The target is the Rap1a immunity protein domain-containing protein from Shewanella.

Target sequence: MKSVYRSFALLALPLLLICNNAKAEVDMGTYLNLCRASQDVCKLMFFSTVDGIKWGVLTNENYRGETDIKTQQHFFCWDELSKKSQSALFDEFFNSLNVNDFSSGTGAQLPLAYAVTASLKAKYPSCKK

Starting nanobody binder, numbered sequentially: QVQLVQSGGGLVQAGGSLRLSCAASVRIDSFYIMGWYRQAPGKQRELVADIAPDRSNDYADSGKGRFTISRDNAKNTVYLQMNRLKPEDTAVYYCHASRLFTKGSDAWGQGTQVTVSS

Predicted structure:
Amino acid sequence: MKSVYRSFALLALPLLLICNNAKAEVDMGTYLNLCRASQDVCKLMFFSTVDGIKWGVLTNENYRGETDIKTQQHFFCWDELSKKSQSALFDEFFNSLNVNDFSSGTGAQLPLAYAVTASLKAKYPSCKK
Amino acid sequence: QVQLVQSGGGLVQAGGSLRLSCAASVRIDSFYIMGWYRQAPGKQRELVADIAPDRSNDYADSGKGRFTISRDNAKNTVYLQMNRLKPEDTAVYYCHASRLFTKGSDAWGQGTQVTVSS
Repeated sequence: MKSVYRSFALLALPLLLICNNAKAEVDMGTYLNLCRASQDVCKLMFFSTVDGIKWGVLTNENYRGETDIKTQQHFFCWDELSKKSQSALFDEFFNSLNVNDFSSGTGAQLPLAYAVTASLKAKYPSCKK
Repeated sequence: QVQLVQSGGGLVQAGGSLRLSCAASVRIDSFYIMGWYRQAPGKQRELVADIAPDRSNDYADSGKGRFTISRDNAKNTVYLQMNRLKPEDTAVYYCHASRLFTKGSDAWGQGTQVTVSS
């Protein structure tokens, strides 16, 4: 009983410390380290980030009165972006990534969401006429 | 490809100040990383400072406390303020820009000579 009792307490304490210190956005330096440690985590974080960006952009278009998908093309070209699977977007991100831009300096401190937005914007710029 | 035009170099006495400017030929959006490098005679080109616009326009390599990088997006211009200059700062200074996830976007300015006399 004592060893099981102590084991549960030790596991709970580190988890609480991790949660209490999670105040910053995931930056690109941290993200790339996570990608080296686990491809599953790397993909899940990327997919969740893409979905958040897509929702944020579409919600802002709706808030501004652009309620038709055909008129919601101001930031991204949805005609092209919507054709891509999350897996295809993941591959495009890493194929176009210059690791030197993100391994140190100001680039390593960029939020993951910022870097993903930059990648999507470079590939799928506005197609609104 | 962005063209970068530099200005502001020259000869200055030790302890003096110079402000280098680097103007881009087209609008620099929020996805450019810009920076300053220098190359002294017989030395390799080395990073002096860089700045990413999304975090702040004033992220600077202030390790020595003498230099400050800044960015004016309205003018498509990045600056390097150099204070308390030393003869060791004598070099050709190069502006650099690269747009994230954009192949072929690397651009270098023409170089600006900075000479610090004692």

Every structure and every effect on binding here is a computed prediction, not a measurement.

## Variant 1: P53S and D54M

Q: In the binder's CDR2, P53 grazes target Y114 and D54 rests against it. What do P53S and D54M together do to predicted affinity?

A: They raise it, and both enter the baseline. The contacts stay the same. Methionine may suit the aromatic ring better than a charged aspartate, but neither mutation is tested alone.

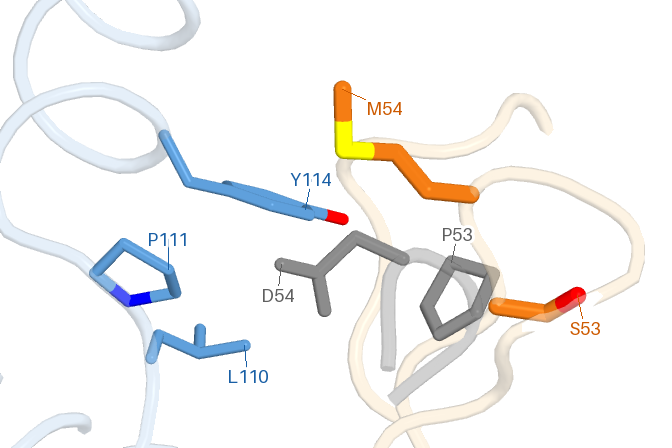
P53S and D54M near target L110, P111 and Y114, with old side chains gray, new ones orange and target residues blue. The close-ups each come from a single predicted structure, whose polar contacts are dashed; only those that persist from model to model count as bonds in the text.

## Variant 2: F101L

Q: Binder F101, in CDR3, nestles among target F93, S96, L97, F102, A115, A118 and S119. Does predicted binding fall after F101L?

A: Yes, so F101 stays. Leucine loses target A118, and binder L100 loses target D101 and A118, although new contacts form elsewhere. Leucine is probably too short to fill this largely hydrophobic pocket.

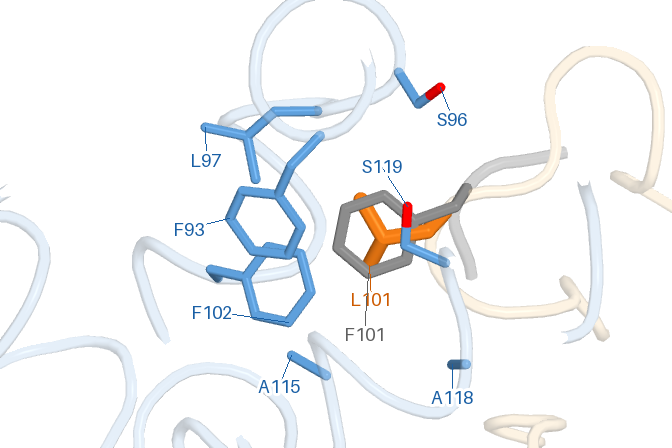
F101L among target F93, L97, F102 and A118.

## Variant 3: F101M

Q: With F101M in that same pocket, is the binder predicted to hold more tightly or more loosely than the baseline?

A: About as tightly, and the baseline stands. Methionine reaches all of phenylalanine's partners, including target A118. This suggests that hydrophobic reach matters more here than aromaticity.

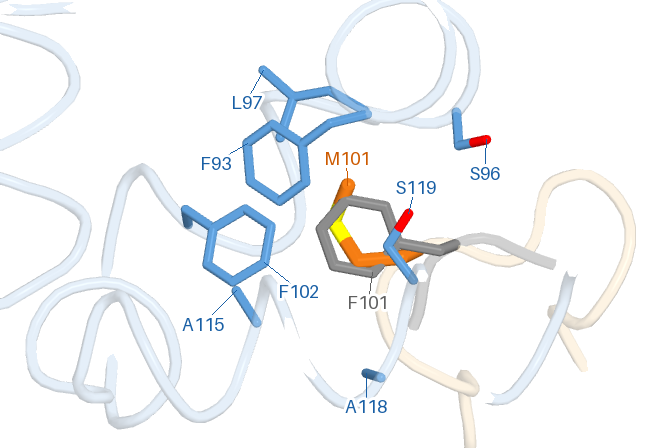
F101M among target F93, L97, F102 and A118.

## Variant 4: I33T and L100F

Q: Binder I33, in CDR1, brushes target D101, G107 and L110, while CDR3's L100 lies against target D101, F102, Y114 and A118. What do I33T and L100F do to predicted affinity?

A: They lower it sharply and are discarded. The complex cannot be modelled reliably, so there are no contacts to interpret. Crowding by the new ring is possible, but either mutation could be responsible.

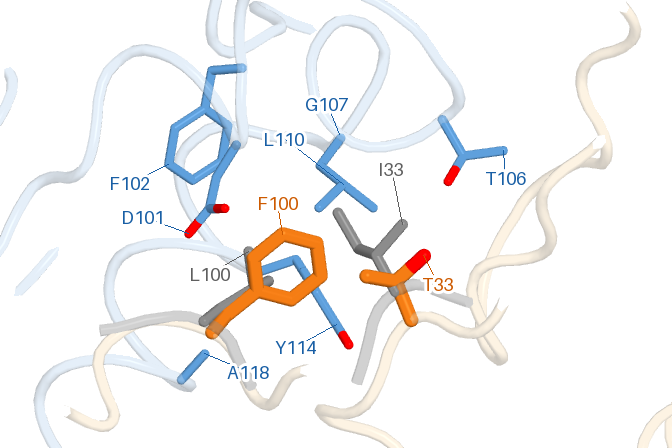
I33T and L100F with target D101, F102, L110 and Y114.

## Variant 5: S56I and S98K

Q: Binder S56, in CDR2, has no stable target partner, and CDR3's S98 only skims target D101. Does predicted binding drop with S56I and S98K?

A: No, it rises, and both are kept. I56 settles against target Q109 and L110, K98 forms a salt bridge with target D101, and binder N57 gains a backbone hydrogen bond to Q109. Binder M54 loses target Y114. Added hydrophobic contact and charge pairing are both plausible causes.

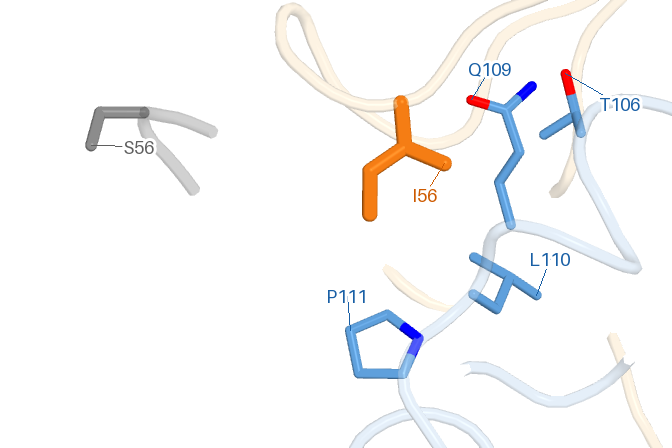
S56I near target T106, Q109, L110 and P111, with the old binder laid onto the new pose.

## Variant 6: D50Q

Q: Binder D50, in CDR2, hydrogen-bonds to target T106, including through backbone. Does D50Q make the modelled binding tighter or looser?

A: Looser, so D50 remains. Glutamine still bonds to T106, but the backbone bond disappears, as do those from binder N57 to target Q109 and binder D58 to T106. The longer side chain may nudge the loop out of register.

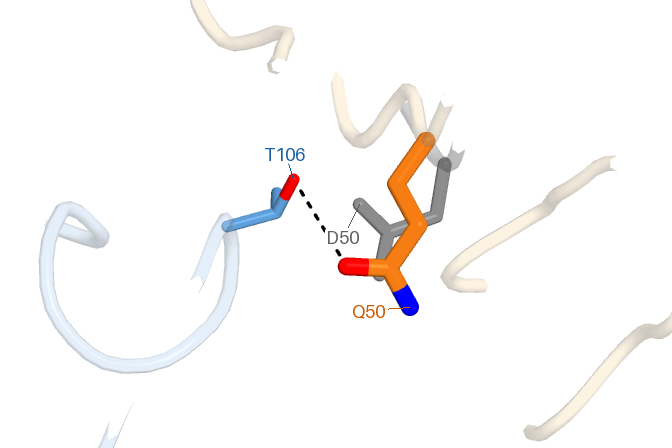
D50Q beside target T106.

## Variant 7: R55G

Q: Binder R55, in CDR2, makes no lasting contact with the target. What does R55G do to predicted affinity?

A: It raises it, and G55 joins the baseline. Glycine makes no contact either, but binder M54 now meets target L110 and Y114, and binder D58 leans on target T106. Glycine's backbone freedom may help the loop seat its neighbours.

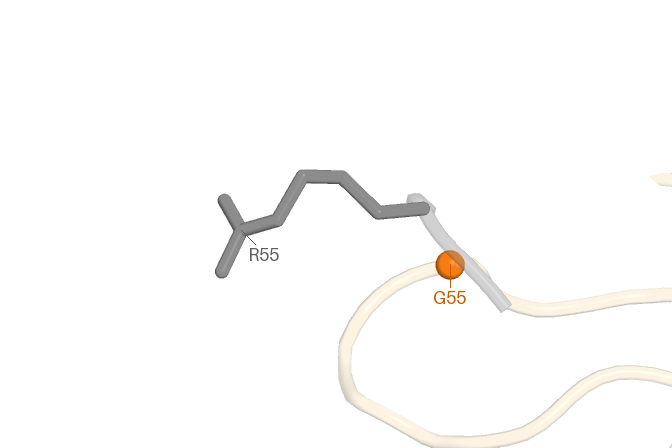
R55G, with no target residue close enough to be drawn.

## Variant 8: R99L

Q: Binder R99, in CDR3, lightly touches target A118, K121 and A122. Does predicted binding decline after R99L?

A: Yes, and R99 is retained. Leucine finds no stable partner, while binder M54 loses target L110 and binder L100 loses target Y114. This edge of the site may need arginine's length and polar tip.

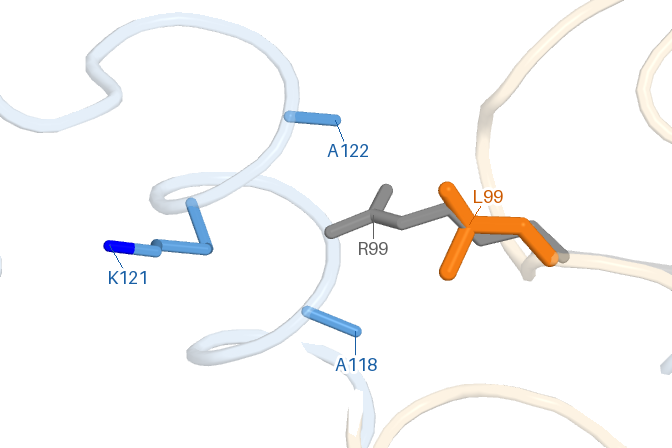
R99L near target A118, K121 and A122.

## Variant 9: I56P and D58N

Q: In CDR2, binder I56 contacts target Q109 and L110, while D58 lies against target G105 and T106, with a backbone hydrogen bond to T106. Do I56P and D58N tighten or loosen predicted binding?

A: They loosen it, and neither is kept. Both positions retain their partners, but binder M54 loses target L110. Proline's rigidity or the missing charge could be the cause.

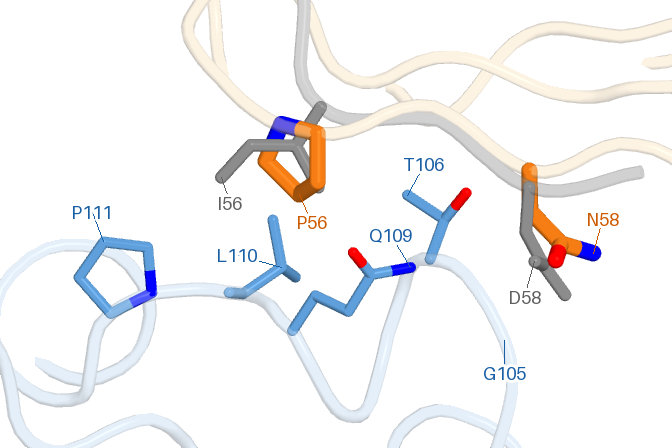
I56P and D58N beside target G105, T106, Q109 and L110.

## Variant 10: I56N and F101G

Q: Binder I56 sits on target Q109 and L110, and binder F101 occupies the pocket by target F93, L97 and F102. What do I56N and F101G do to predicted affinity?

A: They lower it greatly, so the baseline holds. N56 keeps its partners, but G101 only grazes target A118, S119 and A122. The emptied pocket is the likeliest cause, though a polar residue against target L110 may also cost something.

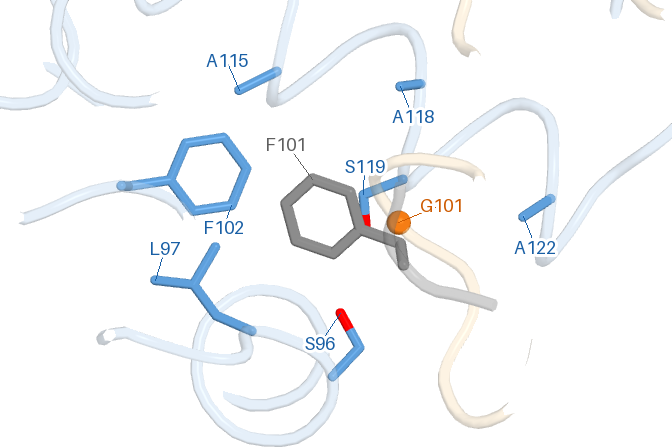
F101G with target L97, F102, A118, S119 and A122.

## Variant 11: I51S

Q: Binder I51, in CDR2, hardly touches target T106. Does predicted binding go down with I51S?

A: Yes, steeply, and I51 stays. Serine touches T106 just as lightly, but binder D50 and N57 lose their backbone bonds to target T106 and Q109, and binder M54 leaves target L110. Isoleucine probably supports the loop from within the nanobody.

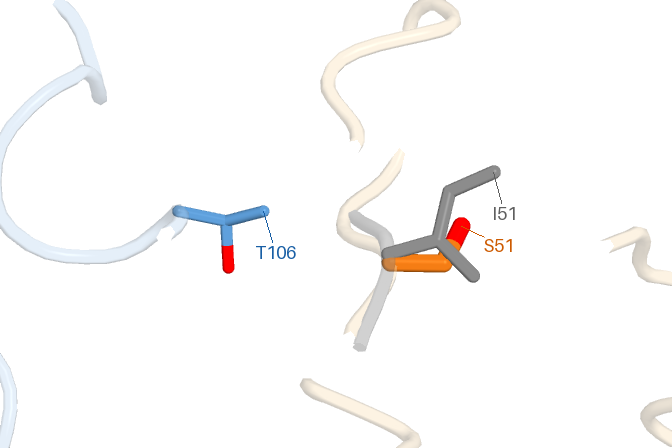
I51S near target T106.

## Variant 12: D58N and L100Y

Q: Binder D58 contacts target G105 and T106, and binder L100 now rests on target F102 and Y114. With D58N and L100Y, is modelled binding tighter or looser?

A: Looser, so both are dropped. N58 keeps its contacts and Y100 adds target D101 and L110, but binder D50 loses its backbone bond to T106 and binder M54 loses L110. The bulky ring may displace CDR2, although D58N could share the blame.

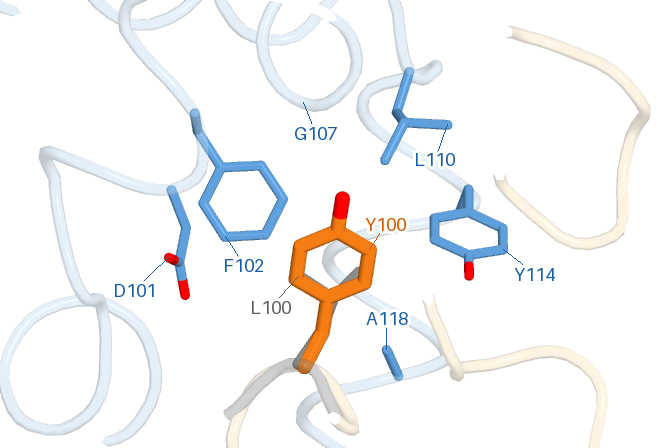
L100Y among target D101, F102, L110 and Y114.

## Variant 13: F31L

Q: Binder F31, in CDR1, spans target Y114, T117, A118 and K121. What does F31L do to predicted affinity?

A: It lowers it substantially, and F31 remains. Leucine reaches only A118 and K121, giving up Y114 and T117. The broad aromatic ring seems necessary to cover this helix face.

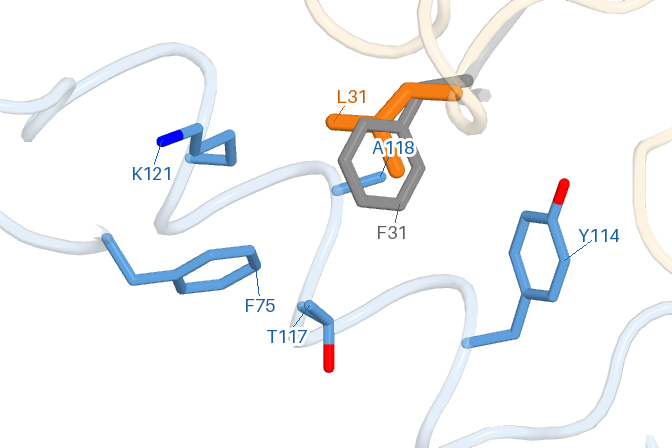
F31L against target Y114, T117, A118 and K121.

## Variant 14: T102V

Q: Binder T102, in CDR3, just brushes target A122. Does predicted binding weaken after T102V?

A: No, it strengthens, and V102 is adopted. Valine also only brushes A122, while binder R99 gains a hydrogen bond to target A118's backbone and binder L100 loses target Y114. Replacing a hydroxyl with a methyl may reposition the loop, but the direct contact does not explain the gain.

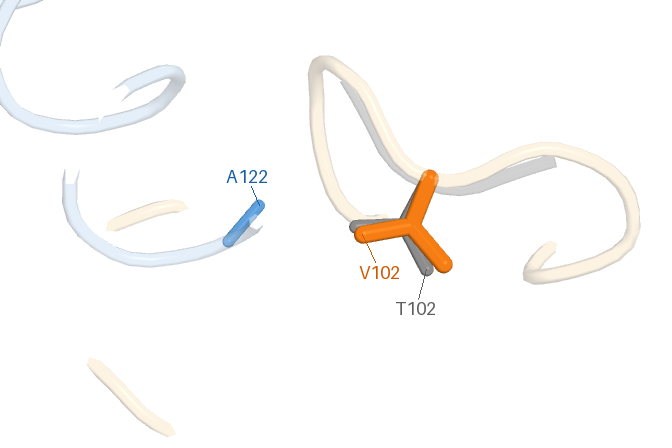
T102V beside target A122.

## Variant 15: D58N and R99F

Q: Binder D58 lies against target G105 and T106, and binder R99 bonds to target A118's backbone. Do D58N and R99F make predicted binding tighter or looser?

A: Much looser, and the baseline is unchanged. N58 keeps its partners, but F99 has no stable contact, and binder D50 loses its backbone bond to T106. Phenylalanine cannot replace arginine's side-chain hydrogen bonding, a likely cost given R99L, though D58N may contribute.

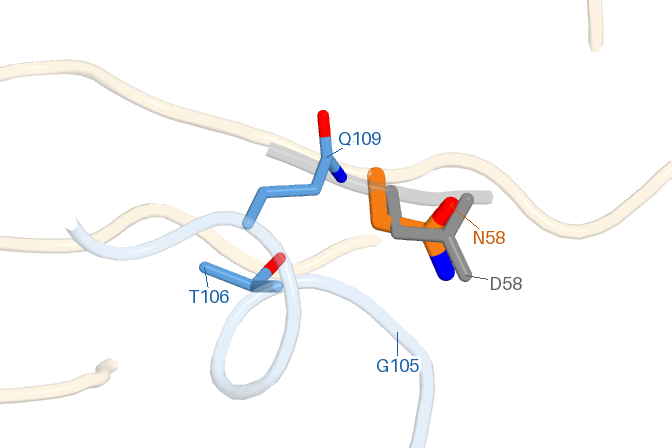
D58N beside target G105, T106 and Q109.

## What this target wants

The best design carries P53S, D54M, R55G, S56I, S98K and T102V. It is predicted to bind far better than the start, with a confidently modelled interface.

Final sequence: QVQLVQSGGGLVQAGGSLRLSCAASVRIDSFYIMGWYRQAPGKQRELVADIASMGINDYADSGKGRFTISRDNAKNTVYLQMNRLKPEDTAVYYCHAKRLFVKGSDAWGQGTQVTVSS

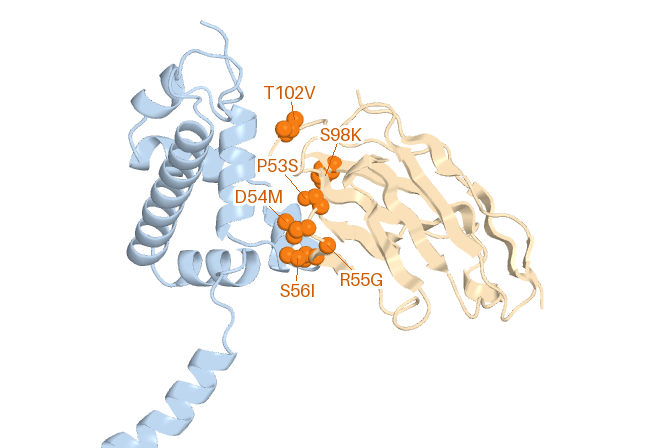
The final complex, with the target pale blue, the binder pale orange and the side chains that differ from the start as orange spheres.

The predictions favor two hydrophobic anchors on the binder: phenylalanine at 31, across target Y114, T117, A118 and K121, and phenylalanine or methionine at 101, in the pocket by target F93, L97 and F102. Leucine falls short at both.

In CDR2, they favor D50, N57 and D58 hydrogen-bonding to target T106 and Q109, with hydrophobic M54 and I56 around target L110. Binder I51 and G55 appear to help by shaping the loop. In CDR3, they favor K98 paired with target D101, R99 reaching target A118's backbone, L100 against target F102, and valine at 102.

They disfavor lengthening binder D50 to glutamine, shrinking I51 to serine, and making R99 hydrophobic. Aromatics at binder position 100, proline or asparagine at 56, I33T and D58N appear only in losing pairs, so their individual costs remain uncertain.